An antibody Fv against a DUF6993 domain from Arthrobacter

A lysine projects from a short helical stretch of the target, a DUF6993 domain-containing protein from Arthrobacter, and meets both chains of the starting antibody Fv. Structures and binding outcomes here are all computed, not measured.

Target: MAARVKTSLTALGNTTKSPNRGQMMQAMLSAGAVKNTVEVSIDKTPTGLAVDAIQSAARVAKECVIGQVRDGKAAVTVLPVLATDLCFVGDQH

Starting Fv: VH: QVQLVESGGGVVQPGRSLRLSCAASGFDFSNSTMHWIRQSPGKGLEWVAIIFAYGGTTYYADSVKGRFTISRDNSKNTLYLQMNSLRAEDTAVYYCAKYEFSDDDDIEGLTVWGQGTTVTVSS VL: DIQMTQSPSTLSTSVGDRVTITCRASQSVSNFLAWYQQKPGKAPKLLIYKASNLQSGVPSRFSGSGSGTEFTLTISSLQPDDFATYYCQQDNYPLTFGQGTKLEIK

Backbone model:
């Protein structure tokens, strides 16, 4: 999963330096993530400021494959799920 | 002006091959995820295949896996469906459709459809 | 595969009526459900996505509700242009559609 996510986000980063939420979801699904296991982070802070980079995660068993594209560069990290069995805290809308 | 136009349908005998084309205009085809969907009186609406933007991953319905191949040529804004080893149950109207991903909700759905091309597989 | 069952299969109704169409999934699809309208000789048209979101350009008399396994499409006051066949679709792969509900003039 992590290698496929890195490949997909790299391809996205080659066309877009700061992907939006829909582009991140599309890239995660293209990597083979199952739709109901994907989380996409918020695009604004609680005070309404734009975030530096939107993150996306695919839950695989008890792990989260977390990706981002910052300035067209893809980065992927694997972390355990939270106590909630989710990858992100708070709203994902 | 957003438009999808299918072509390449026709009447063929079982076991033969056919290639469908879908010409896209009025949107950024190379960054769009595309589907083939078919409709028949016997089975209604049936998803056939998907090809994603970014990495170009493909998935197929079990009924067509190993026989059909979805592909795209981004330089020509064209989606293809290569259909091999055709069977009577493949008889349908074939639609290409654009799957939309929303900035706000991350997912939208099949927002743009072509008018379809008819494939008839008969002895 | 997730099977989608719509009810009723056919509905005879009049202009101005409130119309309700239901869709049941064989297992939970969360809110990943869409509604389509199809007229004869035409491709389906997206009305509702993610169970309750109205697609751009769709009249506000259309609404969707539900989650998990049960979903409803409602037309608050039926117009002549609304006589068509309606399909639900669950949005997990493989994508599957309901068998359709035909709205007919009474």
């Amino acid at each position: 999963m992590a290698a496929r996510v890195k490949t997909s986000l790299t391809a996205l980063g080659n066309t877009t330096k700061s992907p939006n939420r829909g582009q991140m979801m599309q890239a995660m699904l293209s990597a083979g993530a199952v739709k109901n296991t994907v989380e996409v982070s918020i695009d604004k802070t609680p005070t309404g400021l734009a975030v530096d980079a939107i993150q996306s995660a695919a839950r695989v068993a008890k792990e989260c494959v977390i990706g981002q594209v910052r300035d067209g560069k893809a980065a992927v990290t694997v972390l355990p799920v939270l106590a909630t069995d989710l990858c992100f805290v708070g709203d994902q809308h | 002006q957003v438009q999808l136009v299918e072509s390449g349908g026709g009447v063929v005998q079982p076991g033969r091959s056919l290639r469908l084309s879908c010409a896209a205009s009025g949107f950024d085809f190379s960054n769009s995820t595309m589907h083939w969907i078919r409709q028949s009186p016997g089975k209604g609406l049936e998803w056939v295949a998907i090809i994603f933007a970014y990495g170009g991953t493909t998935y197929y319905a079990d009924s067509v896996k190993g026989r059909f191949t979805i592909s795209r040529d981004n330089s020509k804004n064209t989606l293809y469906l290569q259909m091999n080893s055709l069977r009577a149950e493949d008889t349908a109207v074939y639609y290409c459709a654009k799957y939309e991903f929303s900035d706000d909700d991350d997912i939208e759905g099949l927002t743009v459809w072509g008018q379809g091309t008819t494939v008839t597989v008969s002895s | 595969d997730i099977q989608m069952t719509q009810s009723p299969s056919t509905l005879s109704t009049s202009v101005g009526d409130r119309v309700t169409i239901t869709c049941r999934a064989s297992q939970s699809v969360s809110n990943f459900l869409a509604w389509y309208q199809q007229k004869p000789g035409k491709a389906p048209k997206l009305l509702i996505y993610k169970a309750s979101n109205l697609q751009s350009g769709v009249p506000s008399r259309f609404s969707g509700s539900g989650s998990g396994t049960e979903f409803t499409l409602t037309i608050s006051s039926l117009q002549p242009d609304d006589f068509a066949t309606y399909y639900c679709q669950q949005d997990n792969y493989p994508l599957t559609f309901g068998q359709g509900t035909k709205l007919e003039i009474k």

Numbering is sequential along each chain. The lysine is target Lys35, and beside it the heavy-chain CDR-H2 and CDR-H3 loops cover a helix bearing target Met25, Gln26, Leu29 and Ser30. Each variant is built on, and compared with, the best design so far, the incumbent.

The first variant changes heavy-chain phenylalanine 52 to leucine and aspartate 106 to tyrosine. Phe52 rests on target Leu29 and Ser30, and Asp106 on target Met25. In silico, the pair should lower affinity sharply. No reliable pose emerges, so the contacts cannot separate the loss of one ring from the addition of another.

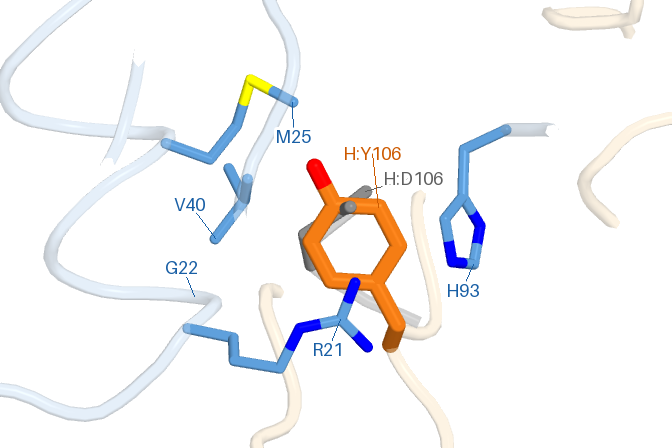
Heavy-chain aspartate 106 to tyrosine near target Arg21 and Met25, with the old side chain gray, the new one orange and target residues blue. These views use one predicted model apiece and draw its polar contacts as dashes; a bond that most other predictions lack is treated as absent in the text.

Heavy-chain phenylalanine 101 to histidine is tried with aspartate 103 to glutamine. Phe101 covers target Gly22, Met25, Gln26 and Leu29, while Asp103 hydrogen-bonds to target Asn20. Binding drops, according to the model. His101 no longer reaches Met25 or Leu29, and Gln103 loses the hydrogen bond. A smaller, polar ring probably suits this hydrophobic patch less well.

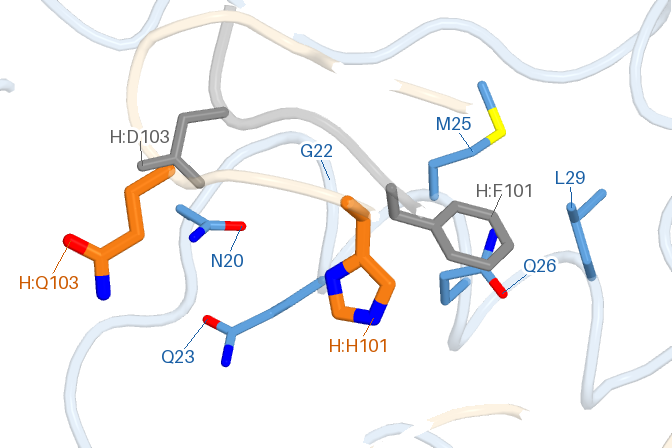
Heavy-chain phenylalanine 101 to histidine and aspartate 103 to glutamine, with target Asn20, Met25 and Leu29.

Heavy-chain alanine 53 to asparagine accompanies glycine 56 to serine. Ala53 grazes target Gln26, and Gly56 has no lasting contact. Predicted affinity, with the incumbent as reference, decreases greatly. The complex cannot be placed with confidence; the CDR-H2 turn may be distorted, though the contacts offer no explanation.

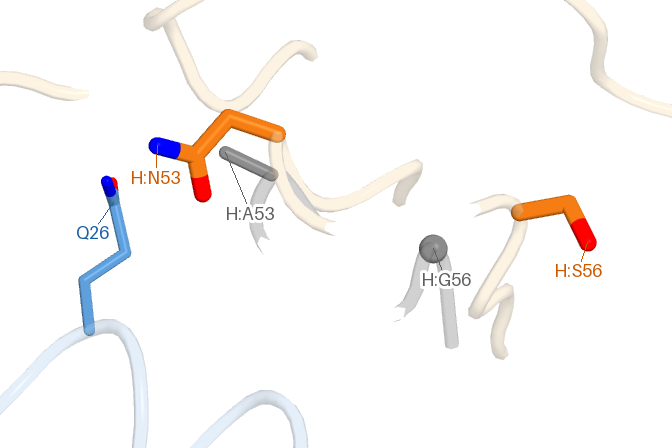
Heavy-chain alanine 53 to asparagine and glycine 56 to serine, with target Gln26.

Consider heavy-chain aspartate 104 to tyrosine with aspartate 105 to serine. Asp104 brushes target Arg21 and His93, while Asp105 touches nothing consistently. The pair tends to improve modelled binding and becomes the incumbent. Ser105 settles against target Arg21, Met25 and Val40, Tyr104 only skims Arg21, and heavy-chain Asn31 gains a backbone hydrogen bond to target Gln26. Shedding charge may let this acidic loop lie closer to a partly nonpolar surface.

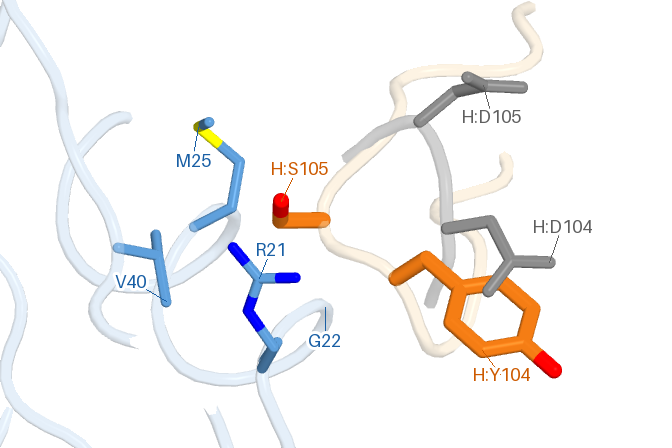
Heavy-chain aspartate 104 to tyrosine and aspartate 105 to serine near target Arg21, Met25 and Val40, with the old binder laid onto the new pose.

In the light chain, phenylalanine 32 to tyrosine is paired with aspartate 91 to tryptophan. Phe32 leans on target Lys35, which Asp91 holds through a salt bridge and a backbone hydrogen bond. In silico, affinity should fall steeply. No dependable pose remains, plausibly because a bulky ring displaces the lysine's charge partner.

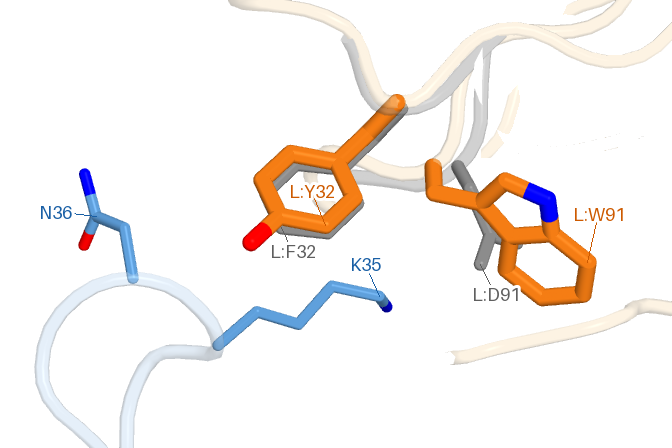
Light-chain phenylalanine 32 to tyrosine and aspartate 91 to tryptophan near target Lys35 and Asn36, with the variant laid onto the earlier pose.

Light-chain aspartate 91 to serine is tried with heavy-chain serine 105 to valine, altering the partner of target Lys35 and the residue against target Arg21, Met25 and Val40. Binding weakens in the model. Ser91 still touches Lys35 but forms neither polar link, and Val105 disengages. The missing salt bridge is a likely cost, though it is not isolated.

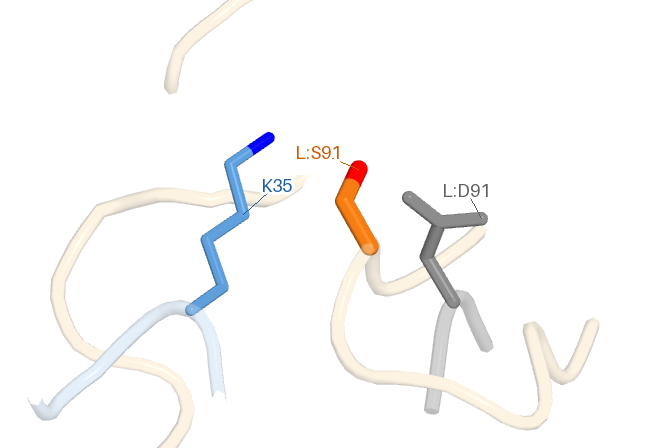
Light-chain aspartate 91 to serine, with target Lys35.

Heavy-chain phenylalanine 52 to glutamate and tyrosine 54 to tryptophan join light-chain aspartate 91 to isoleucine. Phe52 covers target Leu29 and Ser30, Tyr54 lies on target Ala11, Leu12, Gln26 and Ala27, and Asp91 pairs with target Lys35. Computed affinity relative to the incumbent decreases greatly. There is no credible pose; adding charge beside a leucine and removing it beside a lysine could both contribute.

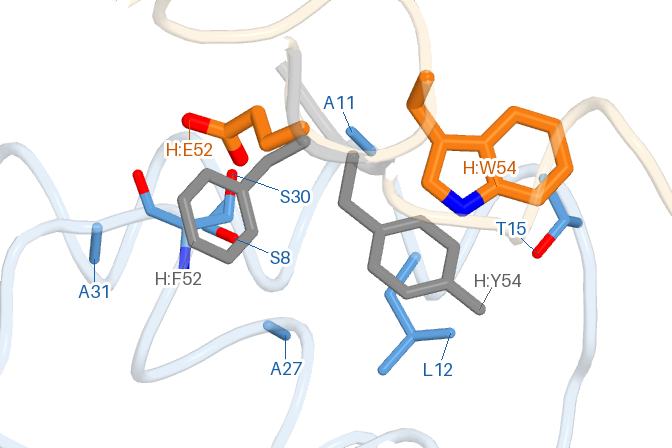
Heavy-chain phenylalanine 52 to glutamate and tyrosine 54 to tryptophan near target Ala11, Leu12 and Ser30, with the variant laid onto the earlier pose.

Consider heavy-chain asparagine 31 to aspartate with serine 105 to aspartate. Asn31 hydrogen-bonds to target Thr15 and Gln26, and Ser105 sits against target Arg21, Met25 and Val40. The pair tends to leave predicted binding alone, and the incumbent stays. Both residues largely withdraw, while heavy-chain Tyr54 and Thr57 gain hydrogen bonds to target Gln23 and Ser30, respectively. These may compensate, and Ser105's packing seems dispensable.

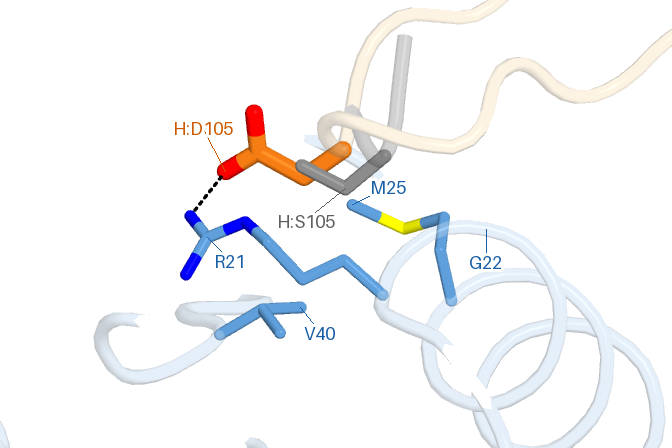
Heavy-chain serine 105 to aspartate, with target Arg21, Met25 and Val40.

Heavy-chain phenylalanine 52 to tyrosine and phenylalanine 101 to tyrosine add a hydroxyl to each of the rings that meet target Leu29. In silico, this should reduce affinity severely. The pose becomes uncertain, leaving no contacts to explain why such modest substitutions cost so much.

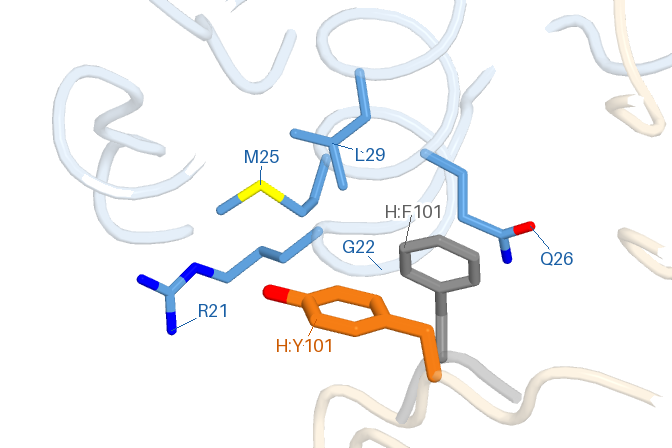
Heavy-chain phenylalanine 101 to tyrosine, with target Gly22, Met25, Gln26 and Leu29.

Heavy-chain phenylalanine 101 to tyrosine is tried again, now with tyrosine 99 to glutamine. Phe101 spans the helix from target Gly22 to Leu29, and Tyr99 hydrogen-bonds to target Lys35. Modelled binding drops. Tyr101 gives up Gly22 but keeps Met25, Gln26 and Leu29, whereas Gln99 loses touch with the target. Removing the ring or its hydroxyl at 99 could be responsible.

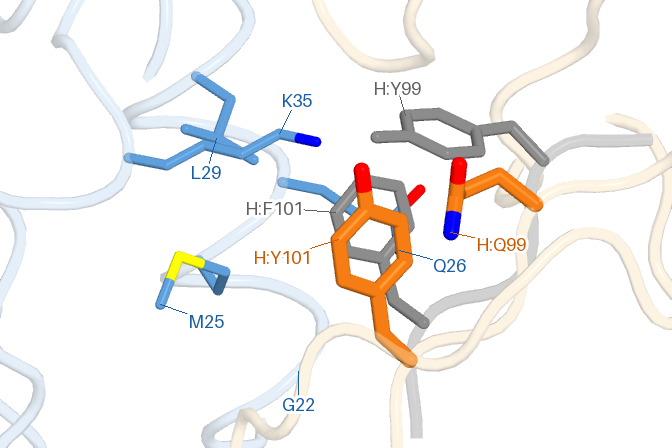
Heavy-chain phenylalanine 101 to tyrosine and tyrosine 99 to glutamine, with target Met25, Leu29 and Lys35.

Heavy-chain alanine 53 to proline comes with light-chain proline 94 to tyrosine. The Ala53 backbone hydrogen-bonds to target Ser30, and Pro94 makes no regular contact. Predicted affinity increases over the incumbent, which this variant replaces. Pro53 packs against target Gln26, heavy-chain Thr57 and Tyr59 now bond to Ser30, and heavy-chain Tyr54 bonds to target Gln23. Proline may stiffen CDR-H2 usefully, although Tyr94, still out of contact, could act indirectly.

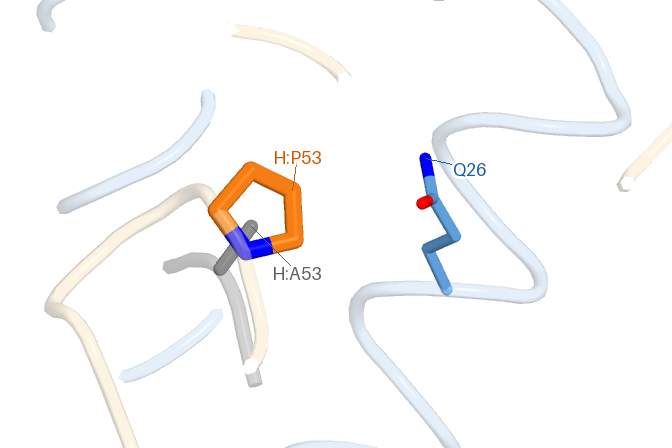
Heavy-chain alanine 53 to proline, with target Gln26.

Consider heavy-chain glycine 55 to alanine, tyrosine 99 to phenylalanine and phenylalanine 101 to tyrosine. Gly55 grazes target Ala11, Tyr99 bonds to target Lys35, and Phe101 covers the helix around target Met25. The set tends to improve computed binding and is carried forward. Ala55 brushes target Ser8 and Ala11, Phe99 merely skims Lys35, Tyr101 holds Met25, Gln26 and Leu29, and heavy-chain Asn31 regains its backbone bond to Gln26. No single substitution can take credit, but the contrast with glutamine suggests that the ring at 99 matters more than its hydroxyl.

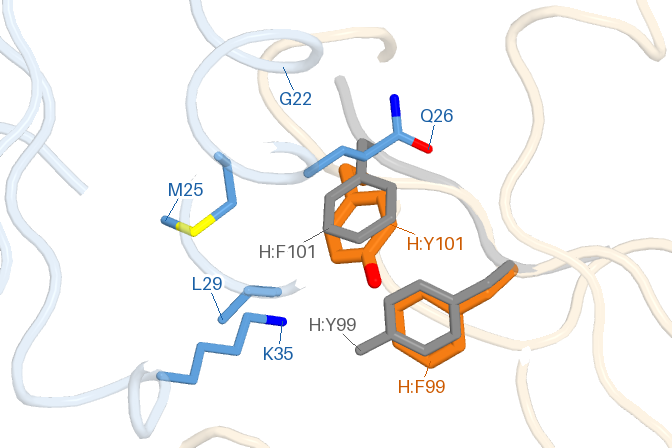
Heavy-chain tyrosine 99 to phenylalanine and phenylalanine 101 to tyrosine, with target Met25, Gln26, Leu29 and Lys35.

Heavy-chain asparagine 31 to glycine is combined with glycine 56 to asparagine. Asn31 reaches target Gln26 through its backbone, while Gly56 stands clear. In silico, affinity should stay about the same, and the incumbent remains. Gly31 only brushes Gln26, Asn56 finds no partner, and heavy-chain Tyr54 loses its bond to target Gln23. New packing of heavy-chain Tyr104 on target Arg21 may offset the losses.

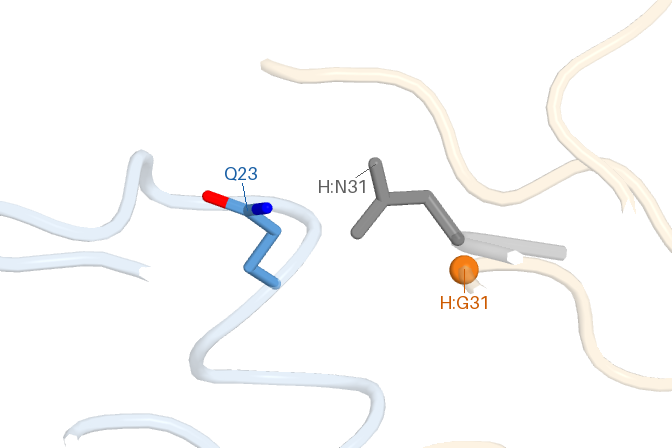
Heavy-chain asparagine 31 to glycine, with target Gln23.

Heavy-chain tyrosine 54 to aspartate is tried with tyrosine 104 to methionine. Tyr54 covers target Ala11, Leu12 and Thr15 and bonds to Gln23; Tyr104 scarcely meets target Asn20. Binding drops sharply in the model. Asp54 just grazes target Ala11 and Ser30, while Met104 reaches target His93. The likelier cause is a short, charged side chain failing to cover a largely nonpolar patch.

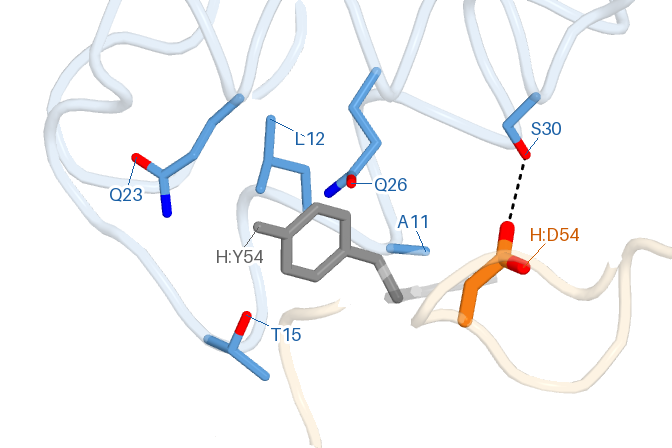
Heavy-chain tyrosine 54 to aspartate, with target Ala11, Leu12, Thr15 and Gln23.

Heavy-chain asparagine 31 to glycine returns with phenylalanine 52 to tyrosine and alanine 55 to proline. Asn31 bonds to target Gln26, Phe52 rests on target Leu29 and Ser30, and Ala55 skims target Ser8 and Ala11. Predicted affinity is roughly maintained, so the incumbent stands. Gly31 keeps the backbone bond, Tyr52 extends its packing to Gln26, and Pro55 meets Ser8, while heavy-chain Tyr54 releases target Gln23. Tyrosines at 52 and 101 coexist here, so their earlier cost apparently depends on the surrounding residues.

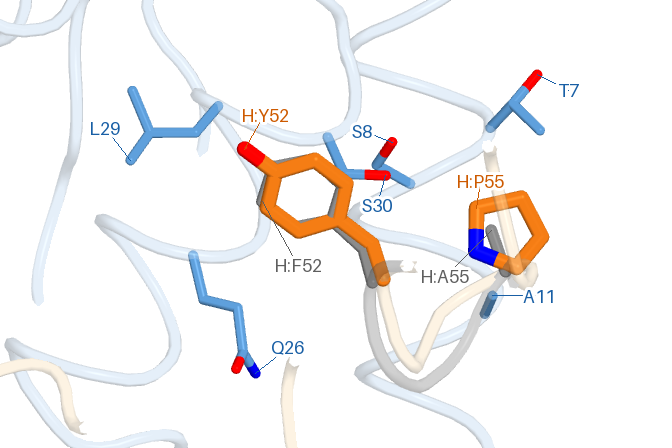
Heavy-chain phenylalanine 52 to tyrosine and alanine 55 to proline, with target Ser8, Gln26, Leu29 and Ser30.

The best design, with a confidently modelled interface, is predicted to bind far better than the start. It carries heavy-chain Pro53, Ala55, Phe99, Tyr101, Tyr104 and Ser105, and light-chain Tyr94.

Final Fv: VH: QVQLVESGGGVVQPGRSLRLSCAASGFDFSNSTMHWIRQSPGKGLEWVAIIFPYAGTTYYADSVKGRFTISRDNSKNTLYLQMNSLRAEDTAVYYCAKFEYSDYSDIEGLTVWGQGTTVTVSS VL: DIQMTQSPSTLSTSVGDRVTITCRASQSVSNFLAWYQQKPGKAPKLLIYKASNLQSGVPSRFSGSGSGTEFTLTISSLQPDDFATYYCQQDNYYLTFGQGTKLEIK

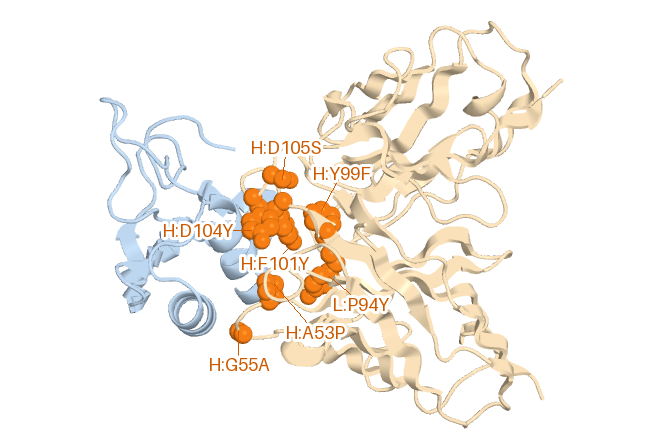
The final complex, with the target pale blue, the binder pale orange and side chains that differ from the start as orange spheres.

For this target, the predictions favor phenylalanine or tyrosine at heavy-chain 52 and 101, over the helix around target Leu29, and tyrosine at heavy-chain 54, against target Ala11, Leu12 and Thr15. Heavy-chain Thr33, Thr57 and Tyr59 supply hydrogen bonds to target Gln26 and Ser30. Target Lys35 is best met by acidic partners, light-chain Asp91 and heavy-chain Glu108, with light-chain Phe32 alongside. Proline at heavy-chain 53 and a ring at 99 accompany the best results, whereas heavy-chain 31 is permissive. Although no substitution is tested alone, the predictions argue against replacing light-chain Asp91, putting acids at heavy-chain 52 or 54, or trading the rings at heavy-chain 52, 99 and 101 for smaller or more polar side chains.